Sequence changes in a minibinder against an Enterococcaceae PRD domain-containing protein

The target is a PRD domain-containing protein from Enterococcaceae.

Target sequence, possibly one domain of the protein: MIRQKLIVLEESGIIDAEVHNYVLAVCEYLKEKQVIKEEQEADVFLTHLAMAAARQKSGEKVNALEPFIKEQIISDPQYLHSQSLWQELSELAAIDFDDSELDYFYLHICNMLNEG

Starting minibinder sequence: MEREELRRYAEEVRRAFAKSSYAAFGRLEALFFGSSILGPRRFARRLRRRFREHPEMARAFRILYGDLQ

Here is the predicted structure of the unmutated complex.
Amino acid sequence: MIRQKLIVLEESGIIDAEVHNYVLAVCEYLKEKQVIKEEQEADVFLTHLAMAAARQKSGEKVNALEPFIKEQIISDPQYLHSQSLWQELSELAAIDFDDSELDYFYLHICNMLNEG
Amino acid sequence: MEREELRRYAEEVRRAFAKSSYAAFGRLEALFFGSSILGPRRFARRLRRRFREHPEMARAFRILYGDLQ
């Protein structure tokens, strides 16, 4: 499903080939490291990653995550793992993400890890 | 999914973003994912208002975060 969504996003002009390839590389990395077994486990995270990357290229920003929600994420047993994993994933491309995106990545990664 | 269906979805998404912005879509994402625990009435009211104001963006949200298969 992520592969079809990336086609939709690129044909719509929302993402370019660099973002498309980055999201696919993240998907393959997650499978290779056995973080996920099936691609659909990461569909929401990968879709959000594509949209976040598009925002960086457009110069638009997302609102910071509300403090109450951030407190819930920090208390998630997977929180430290989500930060470590994101550090690895962010190194797979030369896209710099605004700090406002980070808590959303941790949220989606925690959800993905708790599903598995 | 047929290639032609993907092109139709792409046109719907393109049209939504032509009438709006990445920031507007990001606010929908923040509302849906980041504030879902604020309570069903407050969350639902804000989400419904945003979808009503941006019907193409609501459709794009369902395409991108919904199950295409």

Every structure and every effect on binding described here is computed, and none has been measured.

1. We begin with the starting design as the parent sequence and make L64W+G66W. Binder Leu64, in helix 4, rests against target Leu9 and hydrogen-bonds through its backbone to Lys5, while binder Gly66, in the following loop, has no regular partner. The modelled interaction gets much weaker. The variant cannot be placed reliably on the target. Tryptophan may be too bulky at 64, or the loop may need glycine's flexibility.

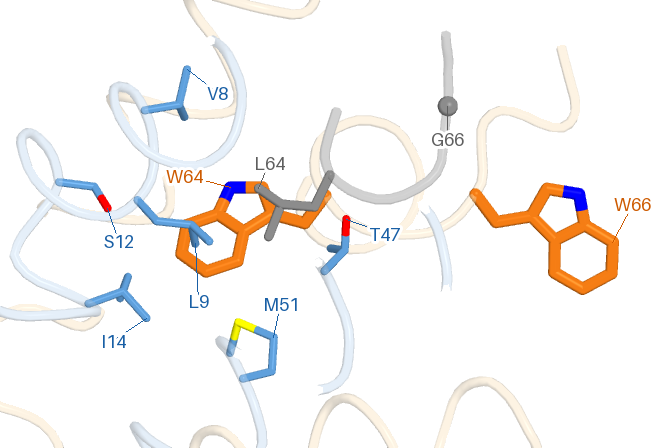
L64W+G66W is overlaid on the parent pose, with old side chains in gray, new ones in orange, and target Val8, Leu9, Ser12, Ile14, Thr47 and Met51 in blue. Dashes in these pictures mark polar contacts in a single prediction; the text follows the consensus of the predictions, so the two can differ.

2. Next comes I63W+D67E. Binder Ile63, in helix 4, only grazes target Lys5 and Val8, and the binder's loop residue Asp67 lies against target Met1. The result is a much weaker modelled interaction, with no dependable binding arrangement. Adding a large ring is the more drastic change, but we cannot separate its effect from that of lengthening the acid.

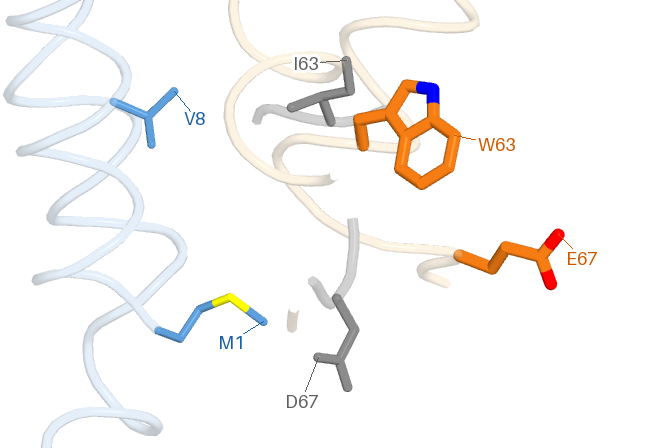
I63W+D67E is shown beside target Met1 and Val8.

3. In A23V+D67M, we replace binder Ala23, whose backbone in helix 2 hydrogen-bonds to target Glu60, along with Asp67, the neighbor of target Met1. The modelled interaction weakens. Val23 loses the hydrogen bond and just brushes target Glu60 and Lys61, while Met67 finds no lasting partner. A branched side chain may hinder the backbone's approach, though the lost contact at 67 could also matter.

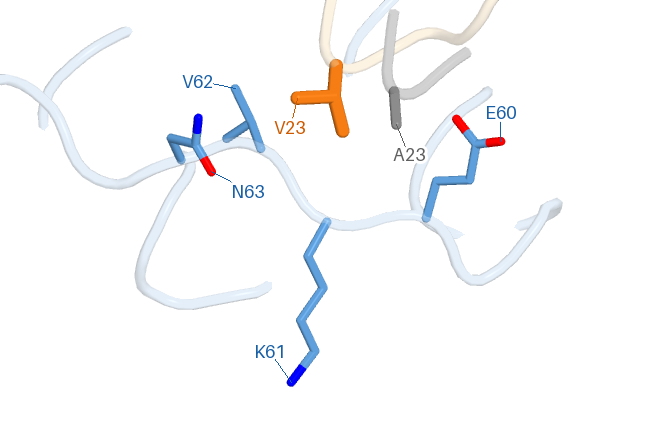
A23V appears with target Glu60, Lys61, Val62 and Asn63.

4. V13S is a single change in helix 1, where binder Val13 sits against target Ser12. It leaves the modelled interaction far weaker, and the binder's position becomes uncertain. Serine is smaller, more polar and a modest helix former, so it probably fails to supply the nonpolar packing that seats this helix.

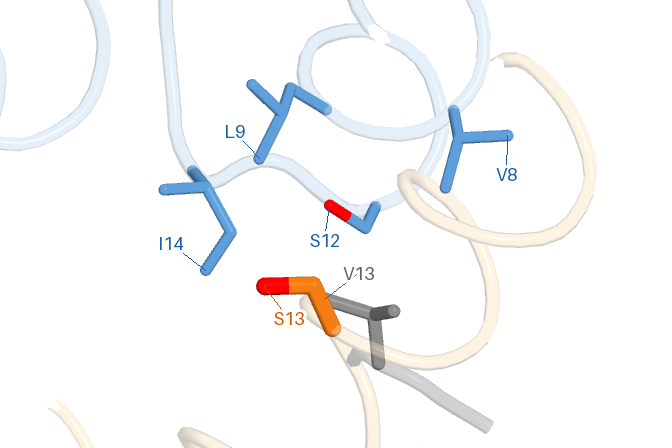
V13S is superimposed on the parent pose near target Val8, Leu9, Ser12 and Ile14.

5. A10R+Y65R introduces two arginines. Binder Ala10, in helix 1, nestles among target Val8, Glu11 and Ser12, and binder Tyr65, in helix 4, lies on target Val44 and Thr47. The modelled interaction weakens sharply, and no clear placement emerges. A long, charged side chain may crowd the alanine's site or substitute poorly for the aromatic ring. The starting design is still the parent sequence.

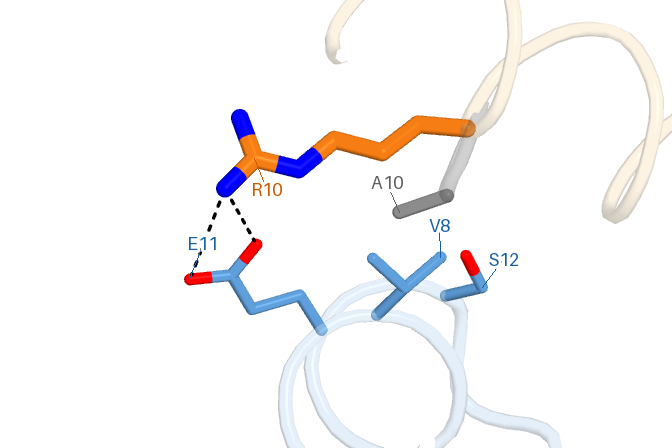
A10R is drawn with target Val8, Glu11 and Ser12.

6. Y22L takes us to helix 2. Binder Tyr22 touches target Ile14, Ala54, Arg55, Ser58 and Glu60, and its backbone hydrogen-bonds to Glu60. Here the modelled interaction gets stronger. Leu22 keeps that bond and the packing with target Ala54, Arg55 and Glu60, gives up Ile14 and Ser58, and reaches Met51. A compact hydrophobic side chain seems to fit here better than the longer phenol. Y22L joins the parent sequence.

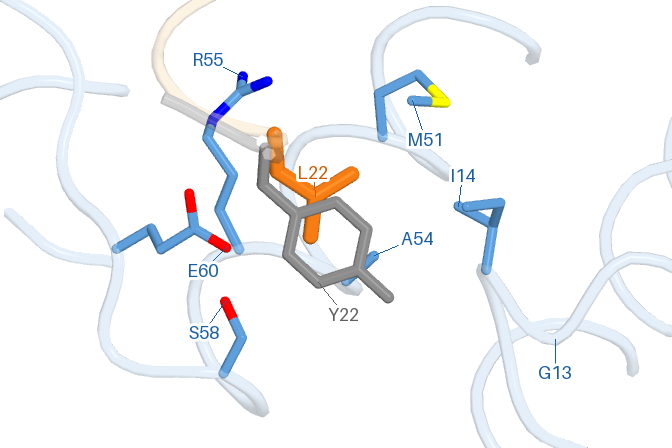
Y22L is shown among target residues including Ile14, Met51, Ala54, Arg55, Ser58 and Glu60.

7. Now consider F17W+E29Q. Binder Phe17, in helix 1, covers target Ile14 and Met51, while binder Glu29, in helix 2, hydrogen-bonds to target His48. The modelled interaction becomes much weaker. Yet Trp17 keeps the same partners, and Gln29 both bonds to and leans on His48, so these contacts do not explain the loss. One possibility is the missing charge, since Glu29 pairs with target Arg55 in the starting design. The larger ring at 17 is another.

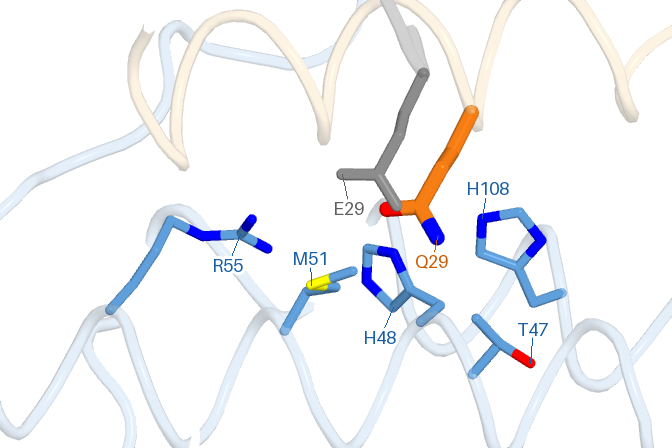
E29Q appears with target Thr47, His48, Met51, Arg55 and His108.

8. R7N+Y65R changes binder Arg7, which skims target Glu11 from helix 1, together with Tyr65, which lies on target Val44 and Thr47. We get a far weaker modelled interaction and no trustworthy complex. Both variants containing Y65R fare this way, which casts suspicion on exchanging that ring for a charge, although the change is never tested alone.

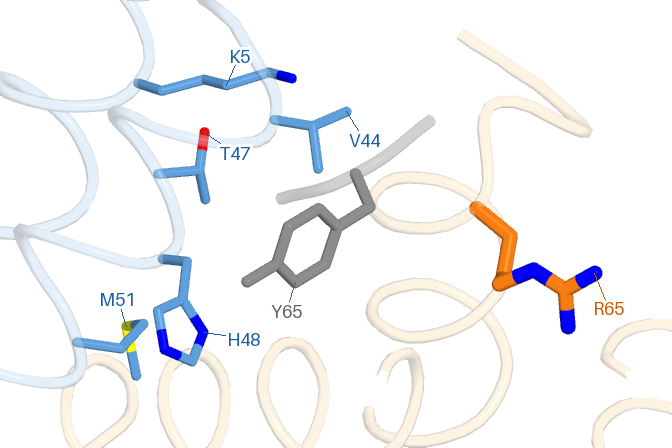
Y65R is overlaid on the parent pose beside target Lys5, Val44, Thr47, His48 and Met51.

9. G34K+I37A falls farther along helix 2, where binder Gly34 has no consistent partner and Ile37 touches target Gln72. The modelled interaction gets much stronger. Lys34 lies along target Leu65, Glu66 and Ile69 and forms a salt bridge with Glu66, while Ala37 meets target Leu107. Elsewhere, binder Phe33 gains target His48 and Tyr104, binder Glu29 trades its His48 hydrogen bond for packing on Met51, and binder Leu6 loses target Val8. Lysine plausibly suits this patch by offering both a hydrocarbon stem and a positive tip, though the smaller residue at 37 may also help the helix settle. Both changes are carried forward.

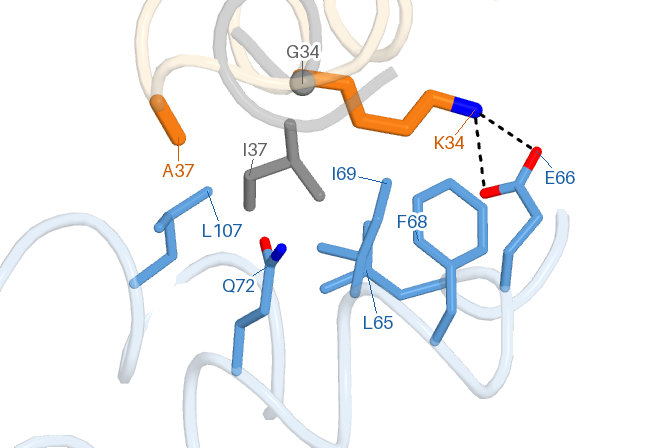
G34K+I37A is shown with target Leu65, Glu66, Phe68, Ile69, Gln72 and Leu107.

10. L6K+L22E replaces two binder leucines with charged residues. Leu6, in helix 1, contacts target Gln4 and Ile7, and Leu22 sits against target Ala54, Arg55 and Glu60, with its backbone bonded to Glu60. The modelled interaction is far weaker, and the binder has no well-defined position. Burying a charge at either site could be costly, and Glu22 might also repel target Glu60.

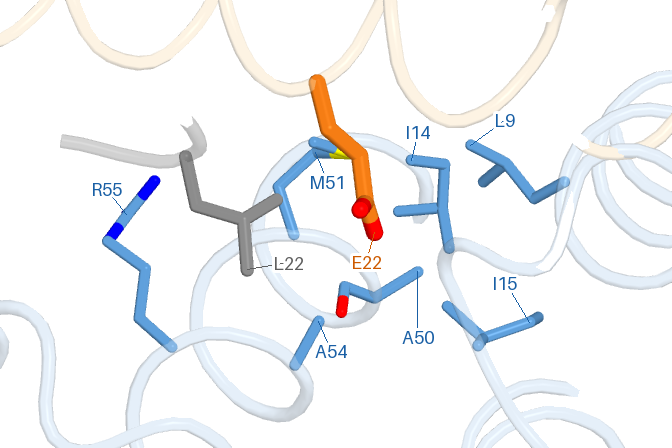
L22E is superimposed on the parent pose among target Leu9, Ile14, Ile15, Ala50, Met51, Ala54 and Arg55.

11. With A37L+P40N we revisit binder Ala37, which touches target Leu107, and change the loop residue Pro40, which touches target Phe68. The modelled interaction strengthens. Leu37 spans target Leu107, His108 and Asn111, whereas Asn40 makes no persistent contact. Binder Phe32 picks up target Val44 and binder Leu38 picks up Leu107, while binder Phe43 loses Phe68. Leucine's reach along the target helix is a likely contributor, but removing proline could also relax the loop. The parent sequence takes both changes.

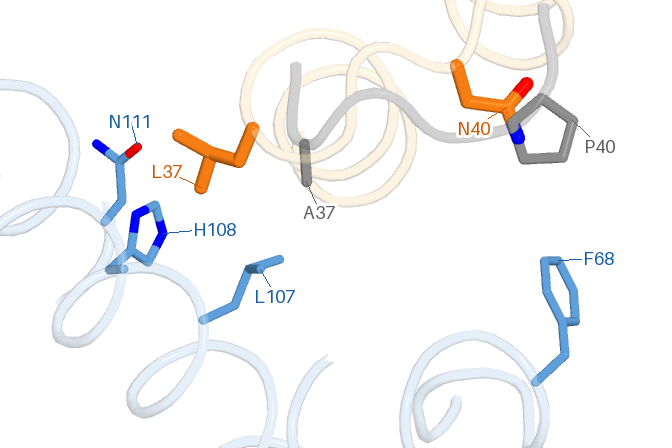
A37L+P40N is drawn with target Phe68, Leu107, His108 and Asn111.

12. M1V+R27E alters the binder's first residue, which lightly touches target Gln4, and Arg27 in helix 2, which has no regular partner. The modelled interaction stays about the same. Val1 now rests on Gln4, and Glu27 packs against target Asn63, hydrogen-bonding to its side chain and backbone. These bonds may do little more than replace bonds to water. Neither change is kept.

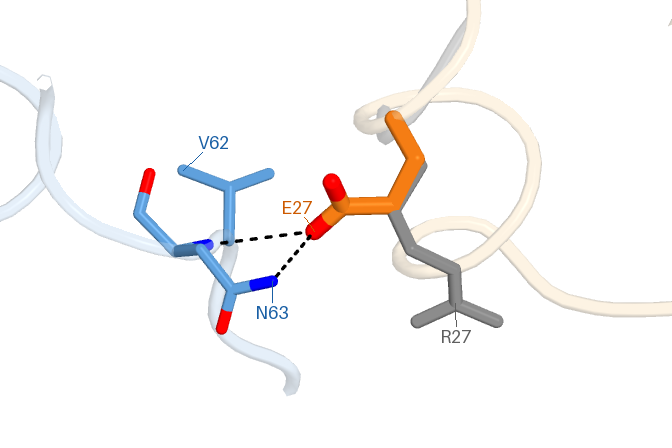
R27E appears beside target Val62 and Asn63.

13. In I63W+L68D, binder Ile63 starts out grazing target Lys5 and Val8, and Leu68, in the terminal loop, lies against target Gln4 and Lys5. This variant weakens the modelled interaction. Trp63 does pack against Lys5 and Val8, but Asp68 disengages, and binder Leu6, Ala10 and Phe32 lose target Ile7, Val8 and Val44, respectively. The ring may nudge the binder out of position, or Leu68 may be needed to hold the tail down.

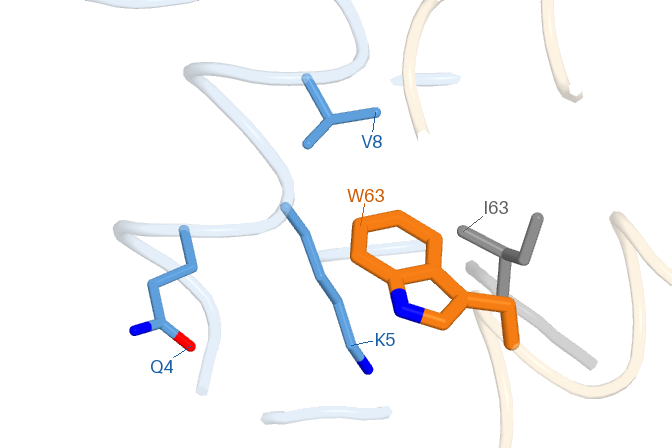
I63W is shown with target Gln4, Lys5 and Val8.

14. F43S removes a ring from helix 3, where binder Phe43 contacts target Ile69. The modelled interaction is essentially unchanged. Ser43 has no stable contact, and binder Phe32 loses target Val44, which suggests that this packing is dispensable. The parent sequence retains Phe43.

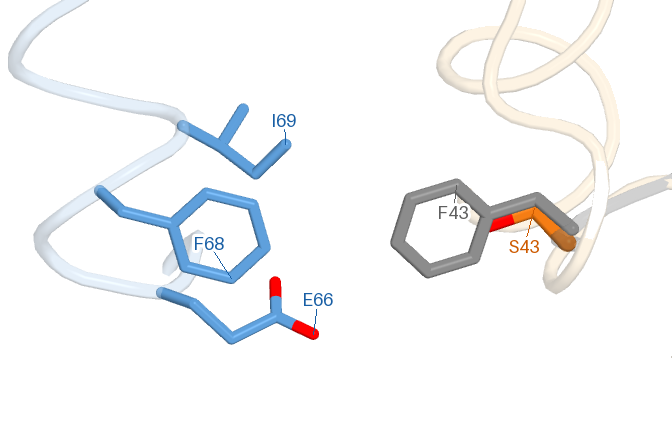
F43S is drawn near target Glu66, Phe68 and Ile69.

15. A23S adds a hydroxyl to binder Ala23, whose backbone bonds to target Glu60. The modelled interaction holds level. Ser23 preserves that bond and adds hydrogen bonds to Glu60 and the backbone of target Lys61. A small side chain appears to be tolerated, with the new bonds perhaps only repaying the cost of shedding water. We stay with alanine.

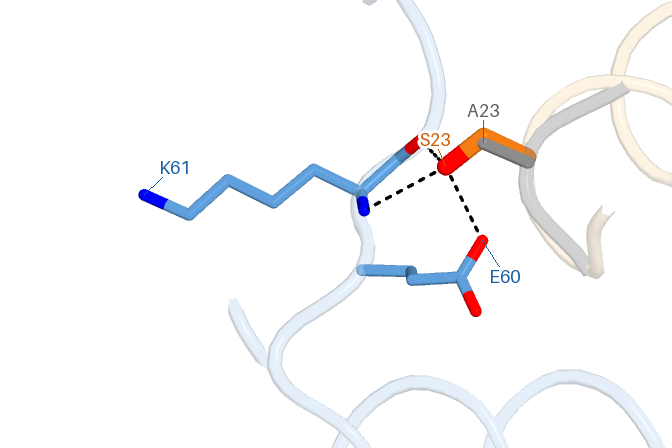
A23S appears with target Glu60 and Lys61.

16. M1V now comes alone, replacing the binder methionine that brushes target Gln4. There is no appreciable shift in the modelled interaction. This time Val1 has no steady partner, so its earlier contact with Gln4 probably reflects a mobile chain end. The change is not kept.

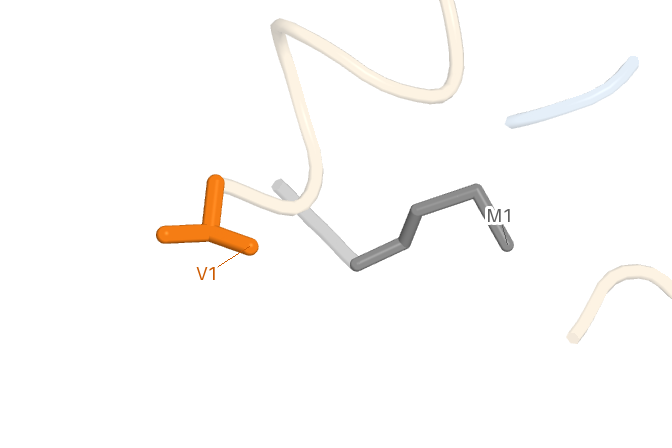
M1V is shown with the parent binder overlaid on the new pose and no target residue near enough to draw.

17. A30G removes the methyl group with which binder Ala30, in helix 2, touches target Tyr104. The modelled interaction remains about as strong. Gly30 only skims Tyr104, and binder Phe43 regains target Phe68. Either the methyl contributes little or the regained contact offsets its loss. The parent sequence is left as it is.

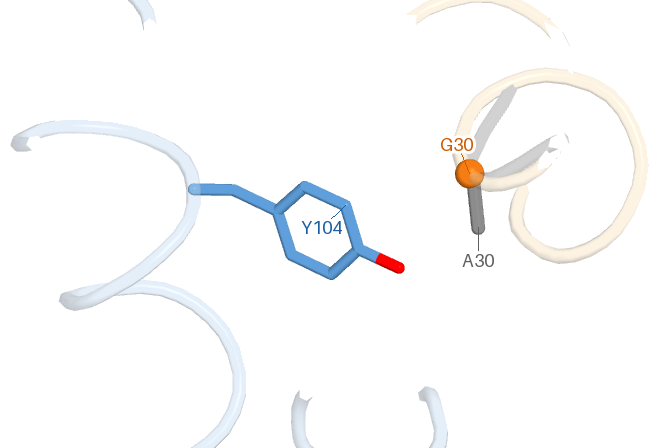
A30G is drawn beside target Tyr104.

The best design overall is variant 11, which differs from the start by Y22L+G34K+I37L+P40N. Its modelled interaction is much stronger than that of the starting design, and its interface is predicted with confidence.

Final sequence: MEREELRRYAEEVRRAFAKSSLAAFGRLEALFFKSSLLGNRRFARRLRRRFREHPEMARAFRILYGDLQ

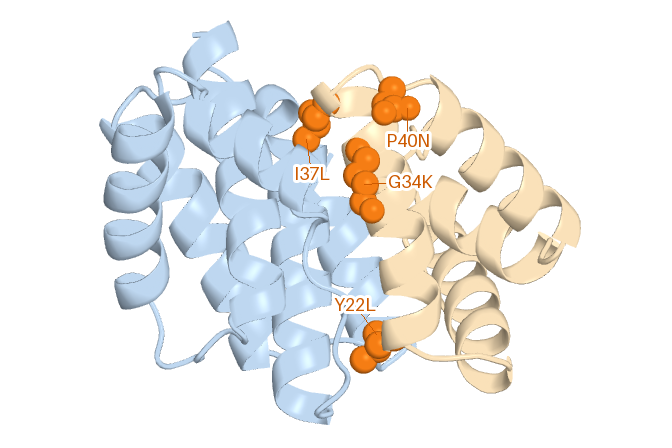
The whole final complex has the target in pale blue, the binder in pale orange, and side chains that differ from the start as orange spheres.

What, then, does this target want? Along binder helix 2, the predictions favor a compact hydrophobic leucine at 22, against target Ala54 and Arg55, and a small residue at 23, with both backbones bonded to target Glu60. They favor lysine at 34, facing target Glu66, and leucine at 37, against target Leu107, His108 and Asn111, although each arrives with a companion change. Between these sites, the best design keeps binder Phe25 on target Met51, Glu29 paired with target Arg55, and Phe33 against target Val44, His48 and His108.

On binder helices 1 and 4, the predictions favor keeping the existing nonpolar surface: Leu6, a small Ala10 and Val13 along the target's first helix, Phe17 on target Ile14 and Met51, Leu64 on target Leu9, and the Tyr65 ring on target Val44 and Thr47. Of these, only Val13 is tested alone, and serine is a poor substitute there.

The predictions disfavor variants that put charges at binder positions 6, 10, 22, 65 or 68, or tryptophan at 17, 63, 64 or 66, with the caution that all of these are paired changes. Positions 1, 27, 30 and 43 tolerate the substitutions tried, and extra hydrogen bonds from 23 or 27 bring no clear predicted gain.